# Fitting a Nanobody to the Helical Face of FliS

The target is FliS, a flagellar secretion chaperone from Negativicutes, which holds flagellin subunits in the cell before export. The binder is a nanobody, and both chains are numbered sequentially along the sequences shown.

Target, FliS: MVNAAAEAYKRQQIMTATPEALTLMLYNGALRFMSEGKEALEKKDYESANNSIIKAEKIITEFRVTLDFNYEISHQLLPLYNYVYDCLVQGNLASDTAKIDEAAGIIRELRDAWAQAMKKARAEKSGESLESAAPPMPEISTTPPPEGA

Starting nanobody: QVQLQESGGGLVQAGGSLRLSCAASGRTFGIIIMGWFRKAPGKEREFVAAIIWFIDESYYADSVKGRFAFSRDNAKNTVYLQMNSLKPEDTAVYYCVAVERSGLSGGHATAERYWGQGTQVTVSS

Predicted starting complex, target first:
């Protein structure tokens, strides 16, 4: 579990995170917004609930629109992200915290699988693949500063 | 490809203000973060501020917190950095940075970073 101080520190590093770490941060961000939205719904603070749940929806939308369908797993993930999105929309409209919990459960499983894949890749160093079907994680490419630096 | 154009730098006396802008052009789909780094002579590049574009969450280095404020204009694909209460220590070349993420599933991801050409900020005593 990530506390507020640790989350703030990670947010300061967001510009330099590896692509794997950035994806993990986005999963954790979505879960945070779902938790905040659920808590707001429970307190009948519907403005705060809507603001938080919409931020979670935007993260899910980012995951959907950036899927790379050259990888077979993406065909499996799209319907999961679509379902999560539907749960969040329905949970927000109906003030249904069970729908928010359902969305969070799916995202938590995906977040945990992503974290395990990162751990596995690190342990194997230059191994062939993280999972039976997954290729190695790609590296971050950084454009250097312009000559005036 | 994404191109970034900074503007708004210049010379200002201590205690003064400047507003930097960074306009993104080209293929801007997939940009999730925009931010600012600065480089002073003899120092390493330093993180200044960043915004997660699509959820409108901003982050600041401790050295600028409370003095600098981030904002954006989505219609112009432009971010702004309002810099108040400037100090000589803020003298640097300020670089805009954009982070593009391609969300490869199943343990795959890419991220590309694009840098502007930089704009000089000089704060005199």
């Amino acid at each position: 579990m990530v506390n507020a101080a640790a989350e703030a520190y990670k947010r300061q590093q967001i510009m330099t995170a590896t692509p794997e770490a950035l994806t993990l941060m986005l999963y954790n961000g979505a879960l945070r917004f779902m938790s905040e939205g659920k808590e707001a719904l429970e307190k009948k603070d519907y403005e705060s609930a809507n603001n938080s749940i919409i931020k979670a929806e935007k993260i899910i939308t980012e995951f959907r629109v950036t899927l790379d369908f050259n990888y077979e797993i993406s065909h499996q993930l799209l319907p999961l992200y679509n379902y999560v999105y539907d749960c969040l929309v329905q949970g927000n409209l109906a003030s249904d915290t069970a729908k928010i919990d359902e969305a969070a459960g799916i995202i938590r499983e995906l977040r945990d699988a992503w974290a395990q894949a990162m751990k596995k890749a690190r342990a194997e160093k230059s191994g062939e693949s993280l999972e039976s079907a997954a290729p190695p994680m790609p590296e971050i490419s950084t454009t250097p500063p312009p000559e005036g630096a | 490809q994404v191109q970034l154009q900074e503007s708004g730098g210049g010379l200002v006396q201590a205690g003064g203000s400047l507003r930097l802008s960074c306009a993104a052009s080209g293929r801007t789909f997939g940009i999730i973060i925009m931010g600012w780094f600065r480089k002073a002579p003899g120092k390493e590049r330093e993180f200044v501020a960043a915004i997660i574009w699509f959820i409108d969450e901003s982050y600041y280095a401790d050295s600028v917190k409370g003095r600098f404020a981030f904002s954006r204009d989505n219609a112009k694909n432009t971010v702004y950095l309002q810099m108040n209460s400037l100090k000589p220590e803020d003298t640097a070349v300020y670089y805009c940075v954009a982070v593009e993420r391609s969300g490869l599933s199943g343990g795959h991801a890419t991220a590309e970073r694009y840098w502007g050409q930089g704009t000089q900020v000089t704060v005199s005593s």

## The site

The nanobody sits on a mostly helical patch of FliS. Its center is greasy: I14, M15, L22, M25, L26, I59 and F63. Charged residues surround this strip, with R11, R32, K55 and K58 positive and E62 negative. CDR2 covers much of the strip, CDR1 touches its middle, and CDR3 reaches toward T66, Y71 and W114.

Each round changes a few binder residues in the running best, which at first is the starting design. The structures and the binding effects are all computed, and no experiment has tested them.

## The end of CDR3 and the CDR2 strip

The first round combines R113→F + Y114→V, late in CDR3. The R113 side chain hydrogen-bonds to the target backbone at M15 and A17 and packs against T16, while Y114 has no steady contact. The pair is predicted to bind more weakly, and the model finds no pose it trusts. Phenylalanine cannot make the arginine's side-chain hydrogen bonds, which may be part of the problem. The starting design stays.

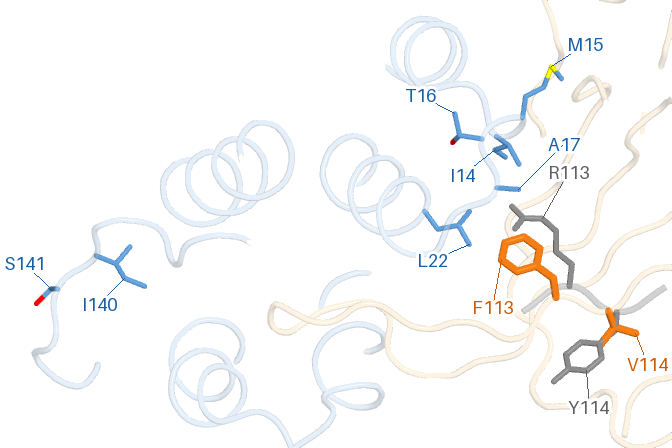
R113→F and Y114→V near target M15, T16, A17 and L22, with the old side chains in gray, the new ones in orange and the target's residues in blue. These views use one predicted model apiece and draw its polar contacts as dashes; a bond that most other predictions lack is treated as absent in the text.

Next comes I52→L + F54→W + S102→I + G106→S. In CDR2, I52 packs on I14, and F54 covers L26, K58, I59 and E62. In CDR3, S102 and G106 make only slight contact. This set is also predicted to bind more weakly, again without a reliable pose. With four mutations together and no trusted contacts, the cause stays open, and none is kept.

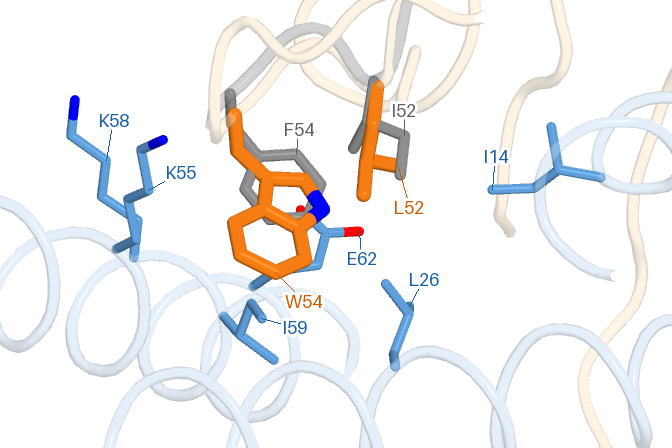
F54→W and I52→L, laid onto the earlier design's pose, near target I14, L26, K58, I59 and E62.

The following round tests I32→A + I55→V + A111→Y. I32 in CDR1 rests on L22, I55 in CDR2 on F33 and K55, and A111 in CDR3 on P19. The prediction is weaker binding, with the placement uncertain, so the running best is unchanged. Alanine and valine are smaller than isoleucine and probably cover less of the greasy surface, though the tyrosine could matter as much.

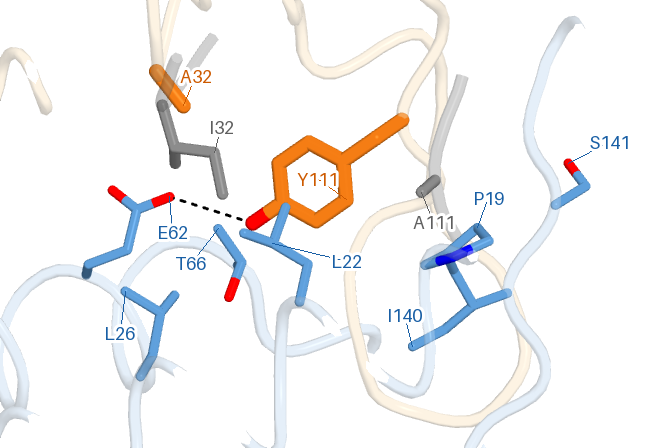
A111→Y and I32→A near target P19, L22, L26 and E62.

## Along CDR3

S105→Y + R113→L returns to CDR3. S105 only grazes L67, I73, L77 and W114, and R113 still holds the backbone of M15 and A17. The double mutant is predicted to bind more weakly and has no dependable pose. Leucine, like phenylalanine, lacks the polar group needed to replace the arginine's hydrogen bonds. The running best stands.

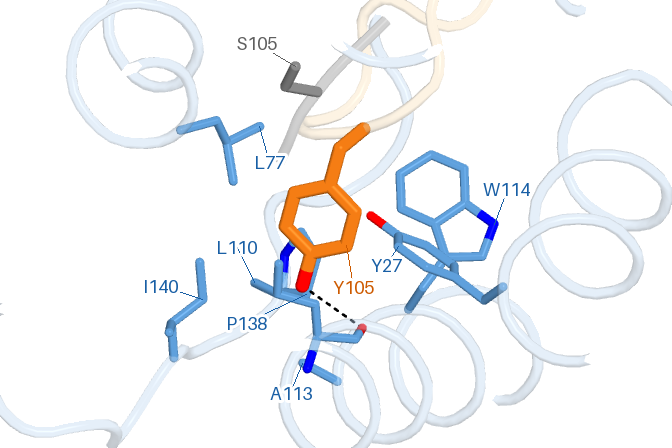
S105→Y near target Y27, L77, W114 and P138.

Now I55→E + R101→H + R113→F. I55 packs on F33 and K55. R101, in CDR3, hydrogen-bonds to T23 and T66 and packs on L26 and F63, and R113 has the role already described. This trio is predicted to bind more weakly, and the model cannot place it with confidence. A charged glutamate is a poor match for F33, which may contribute, but the round cannot separate the three. All are dropped.

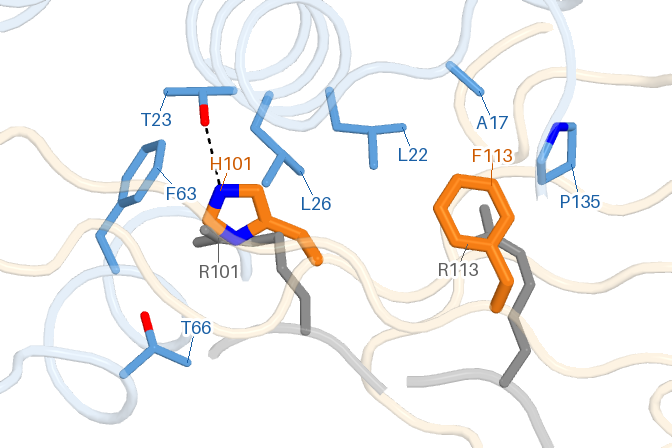
R101→H and R113→F near target A17, T23, L26, F63 and T66.

H108→W + E112→S follows. H108 packs on the target's Y71, and E112 touches nothing steadily. The pair is predicted to bind more weakly, with no convincing pose. The contacts offer no explanation, and the running best carries on.

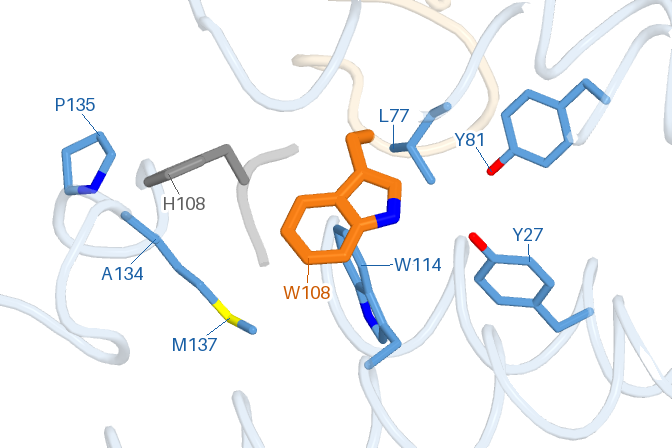
H108→W, laid onto the earlier design's pose, near target L77, Y81, W114 and M137.

## CDR1, CDR2 and the charged rim

This round joins G30→V + I32→A + F54→T + E112→R. I32 sits on L22 and F54 on L26, K58, I59 and E62; G30 and E112 have no steady contact. The combination is predicted to bind more weakly, and its pose is not trusted. Two greasy side chains shrink at once, which plausibly strips cover from the strip. Nothing is carried forward.

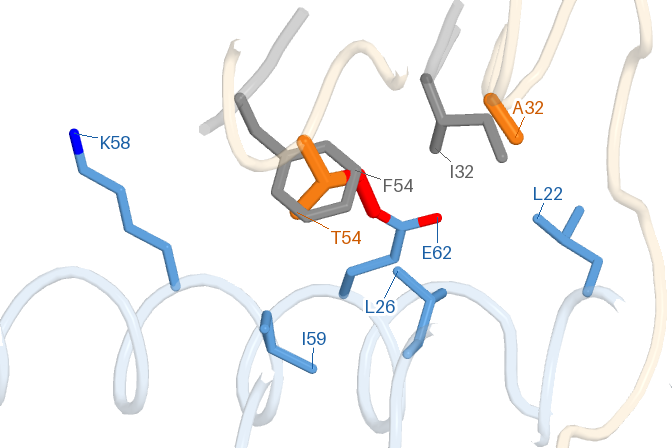
F54→T and I32→A near target L22, L26, K58, I59 and E62.

G35→S + E57→D comes next. G35 lies close to M15 with little real contact, while E57 forms salt bridges with R32 and K55 and packs on F33. The pair is predicted to bind more weakly, again without a firm pose. Aspartate keeps the negative charge but is shorter, so it may reach the two basic residues less well. The running best remains.

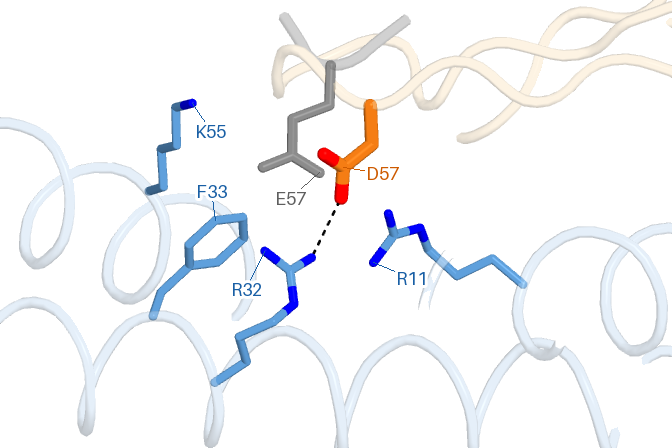
E57→D near target R11, R32, F33 and K55.

F29→I + Y59→D probes the edges of CDR1 and CDR2. F29 has no steady contact, and Y59 packs on R11. Predicted binding is about the same, so the running best is retained. I29 now packs on V65, and D59 forms a salt bridge with R11 but sits near the like-charged E7. The pose shifts, R101 gains packing on T23, I55 loses K55 and E57 loses F33. Attraction to R11 and repulsion from E7 may roughly cancel.

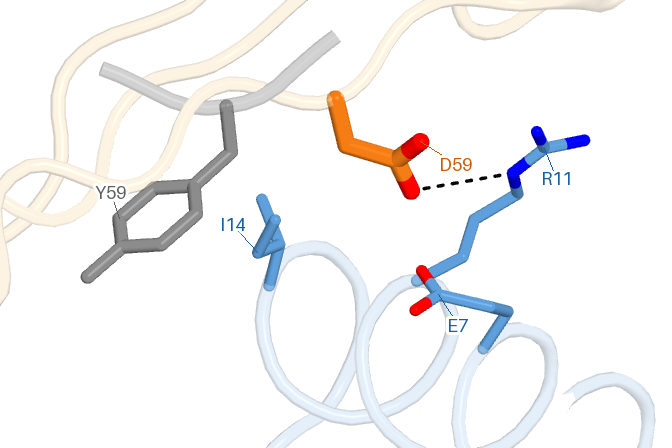
Y59→D near target E7, R11 and I14.

## The middle of CDR2 and its neighbors

I52→F + F54→Y changes two CDR2 residues, one resting on I14 and the other on L26, K58, I59 and E62. The pair is predicted to bind more tightly and becomes the new running best. F52 now packs on M25, while Y54 keeps its predecessor's packing and adds a hydrogen bond to E62. The pose also shifts: D56 gains a salt bridge with K55, and the backbone of I55 hydrogen-bonds to R32. The larger aromatic at 52 and the polar hydroxyl at 54 both suit their new surroundings, but the round doesn't say which matters more.

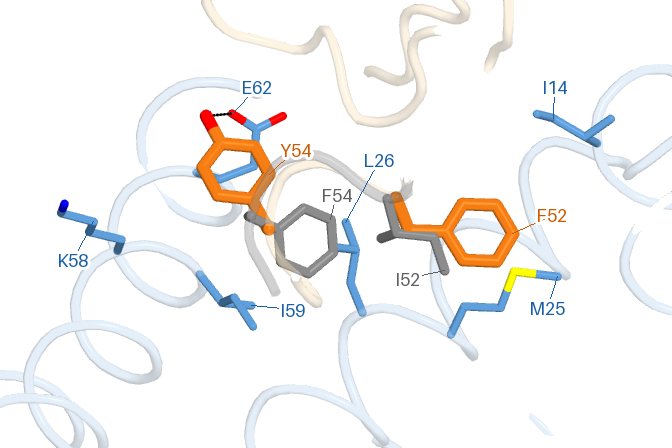
I52→F and F54→Y, with the old binder laid onto the new pose, near target I14, M25, L26, I59 and E62.

On that background, I32→Y + I55→L + D56→E is tried. I32 packs on L22, I55 packs on M25 and keeps its backbone bond to R32, and D56 pairs with K55. The trio is predicted to bind more weakly and is set aside. Its own new contacts look sound: Y32 reaches L22 and L26, L55 covers M25 and L26, and E56 keeps the salt bridge. But R101 loses its packing on L22, L26 and F63, perhaps because the bulky tyrosine competes for the same space.

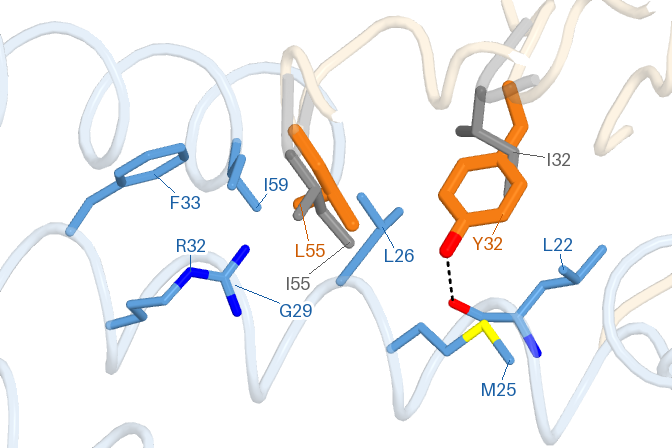
I55→L and I32→Y near target L22, M25, L26, R32 and F33.

Y54→N + R101→I + S105→L + G106→V spans both loops. Y54 has the contacts just gained. R101 packs on L22, T23, L26 and F63, forms a salt bridge with E62 and hydrogen-bonds to T66. S105 and G106 make only glancing contact. The set is predicted to bind more weakly, so the running best holds. N54 keeps only the bond to E62, and I101 only L22, while V106 gains W114. Isoleucine cannot replace the arginine's charge or hydrogen bond, a likely part of the loss.

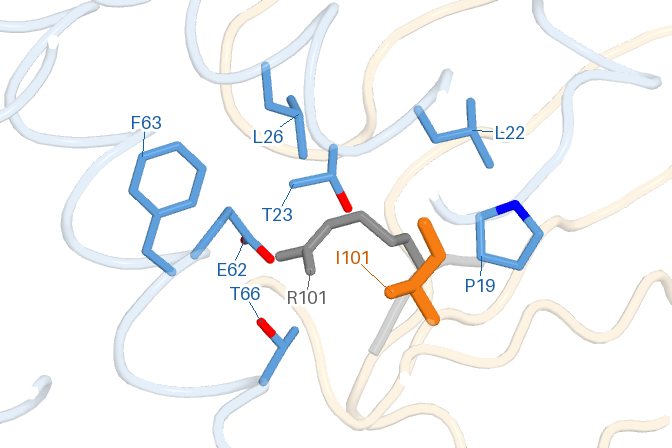
R101→I near target L22, T23, L26, E62, F63 and T66.

## The CDR3 loop over the helices

Another set touches much the same region: Y54→L + R101→Y + S105→N + G107→L. Y54 and R101 make the contacts described above, S105 skims L77, and G107 lies near E20 and W114. This combination is predicted to bind more tightly, and all four mutations are carried forward. L54 still packs on L26, K58 and E62. Y101 packs on L22, T23 and L26 and hydrogen-bonds to T23. N105 packs on Y71 and bonds to S74, and L107 packs on W114 and A117. The added contacts at 105 and 107 may outweigh the lost salt bridge to E62, though no single change can be credited.

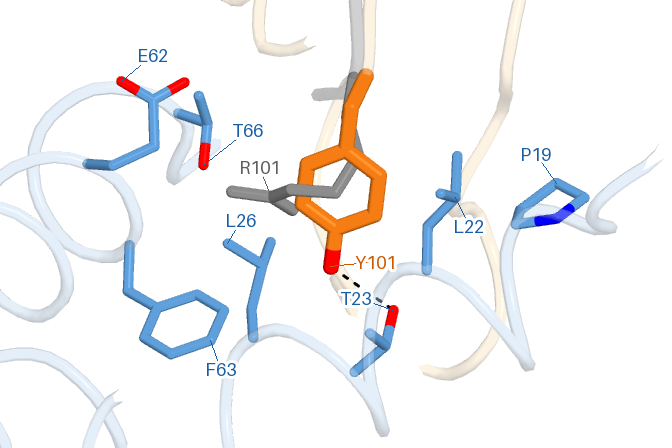
R101→Y near target P19, L22, T23, L26, E62 and F63.

L104→I + A111→Y is next. L104 lies close to T23, L77 and W114 without settling on them, and A111 packs on P19. The pair is predicted to bind more weakly and is not kept. Yet I104 packs on F63 and T66, and Y111 packs on P19 and L22 and hydrogen-bonds to T23. The only listed loss is Y59's packing on K10, so the contacts don't explain the result.

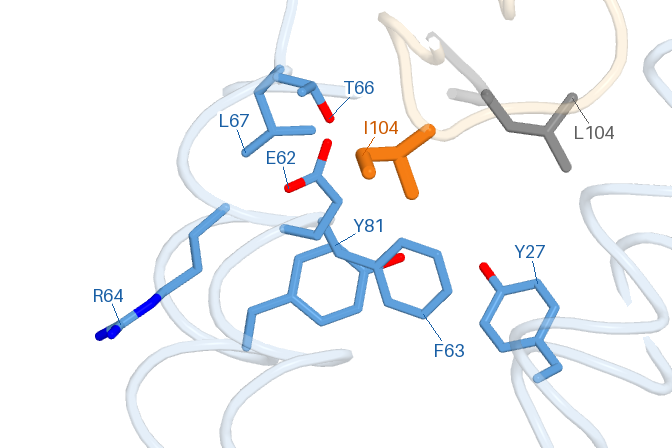
L104→I near target Y27, F63, T66, L67 and Y81.

## CDR1 against E62, and the loops around it

I32→Y + D56→E + A109→G revisits two earlier mutations in the new background. I32 now packs on E62, D56 packs on F33 and pairs with K55, and A109 packs on P19. The trio is predicted to bind more tightly and becomes the running best. Y32 packs on L22 and hydrogen-bonds to E62, a polar partner isoleucine could not use. E56 keeps its salt bridge and also packs on K55, while G109 gives up most of its contact with P19.

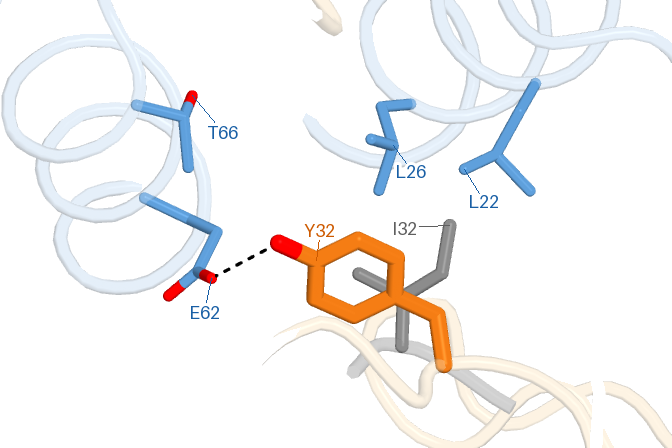
I32→Y near target L22, L26, E62 and T66.

Y32→I + F52→I + N105→S then alters three interface residues. Y32 holds L22 and E62, and F52 packs on L22, M25 and L26. N105 hydrogen-bonds to Y81 and the backbone of F63, and packs on F63, L67, L77 and Y81. The set is predicted to bind more weakly, so all three original residues stay. I32 loses the bond to E62, I52 touches only I14, and S105 keeps only Y81. Smaller side chains probably leave more of the surface uncovered.

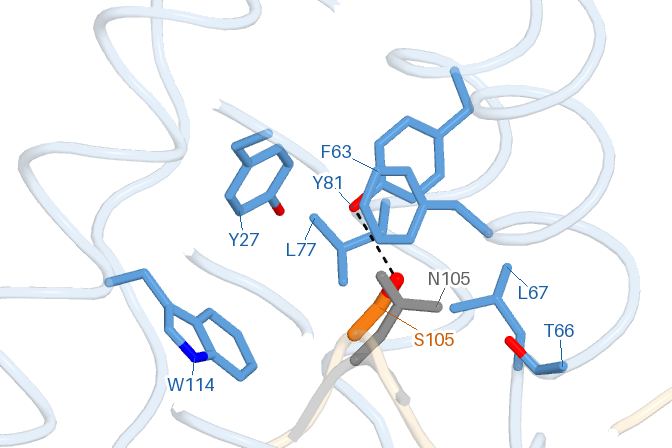
N105→S near target F63, L67, L77, Y81 and W114.

V99→I + L104→I makes two subtle changes in CDR3. V99 barely meets M15. L104 packs on L22, L26, F63 and T66, and its backbone hydrogen-bonds to T23. Predicted binding is essentially level, and the running best is kept. I99 packs on M15, but I104 loses L22 and L26, and N105 loses L77 and Y81. Gains and losses may balance.

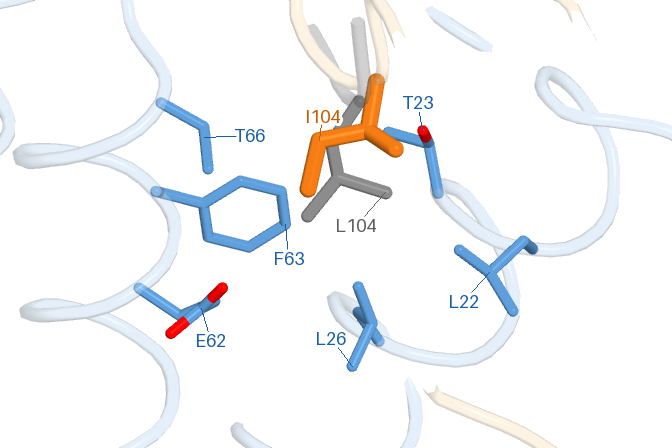
L104→I near target L22, T23, L26, F63 and T66.

G30→S + S102→L alters two residues at the margin: G30 has no steady contact, and S102 only brushes P19. Predicted binding is hardly changed, and neither mutation is adopted. S30 and L102 make no more contact than before, which fits the flat result.

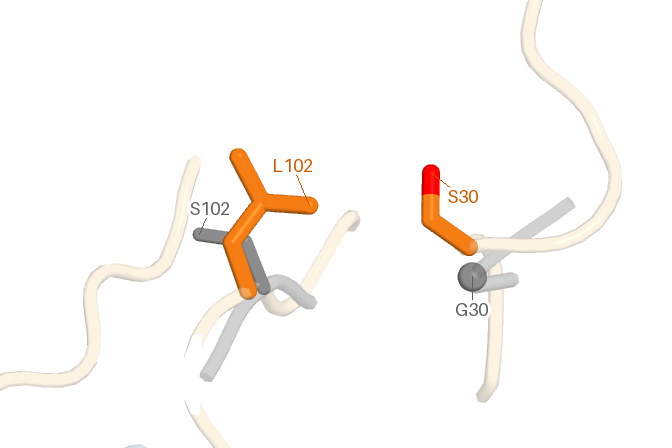
S102→L and G30→S, with no target residue close enough to be drawn.

## The assembled interface

The overall best is the design that gained Y32, E56 and G109 on top of F52, L54, Y101, N105 and L107. It is predicted to bind far more tightly than the starting nanobody.

Final nanobody: QVQLQESGGGLVQAGGSLRLSCAASGRTFGIYIMGWFRKAPGKEREFVAAIFWLIEESYYADSVKGRFAFSRDNAKNTVYLQMNSLKPEDTAVYYCVAVEYSGLNGLHGTAERYWGQGTQVTVSS

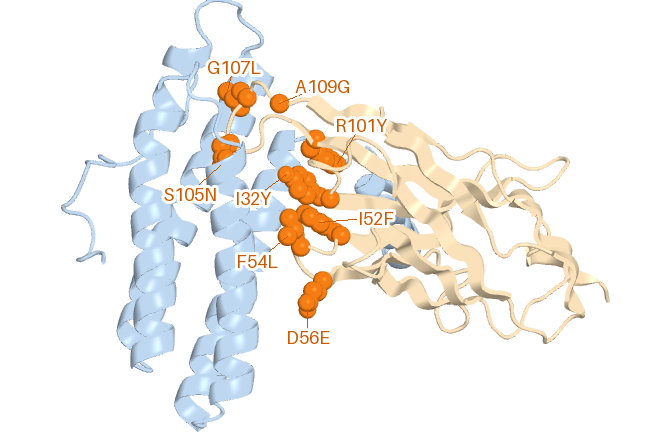
The whole final complex, with the target in pale blue, the binder in pale orange and the side chains that differ from the start as orange spheres.

## What this target wants from a binder

The predictions favor a broad greasy core with polar contacts at its edges. At 52, phenylalanine does best, covering L22, M25 and L26; leucine and isoleucine appear only in weaker sets. At 54, tyrosine and leucine both appear in improved designs, while tryptophan, threonine and asparagine do not. Isoleucine at 55 is best left alone.

At 32, tyrosine can join L22 to E62, but its value seems to depend on its neighbors, since it fell short beside R101 and succeeded beside Y101. At 101, tyrosine is favored over histidine and isoleucine. At 105, asparagine, which is polar and mid-sized, is favored over serine, tyrosine and leucine. Around R32 and K55, the predictions favor glutamate at 56 and 57.

Some changes look worth avoiding: alanine at 32, tyrosine at 111, and a greasy replacement for R113. The case for R113 comes from the starting pose, and its contacts are not prominent in the final one. Nearly all these lessons come from mutations made together, so each is a lead to test singly, not a settled rule.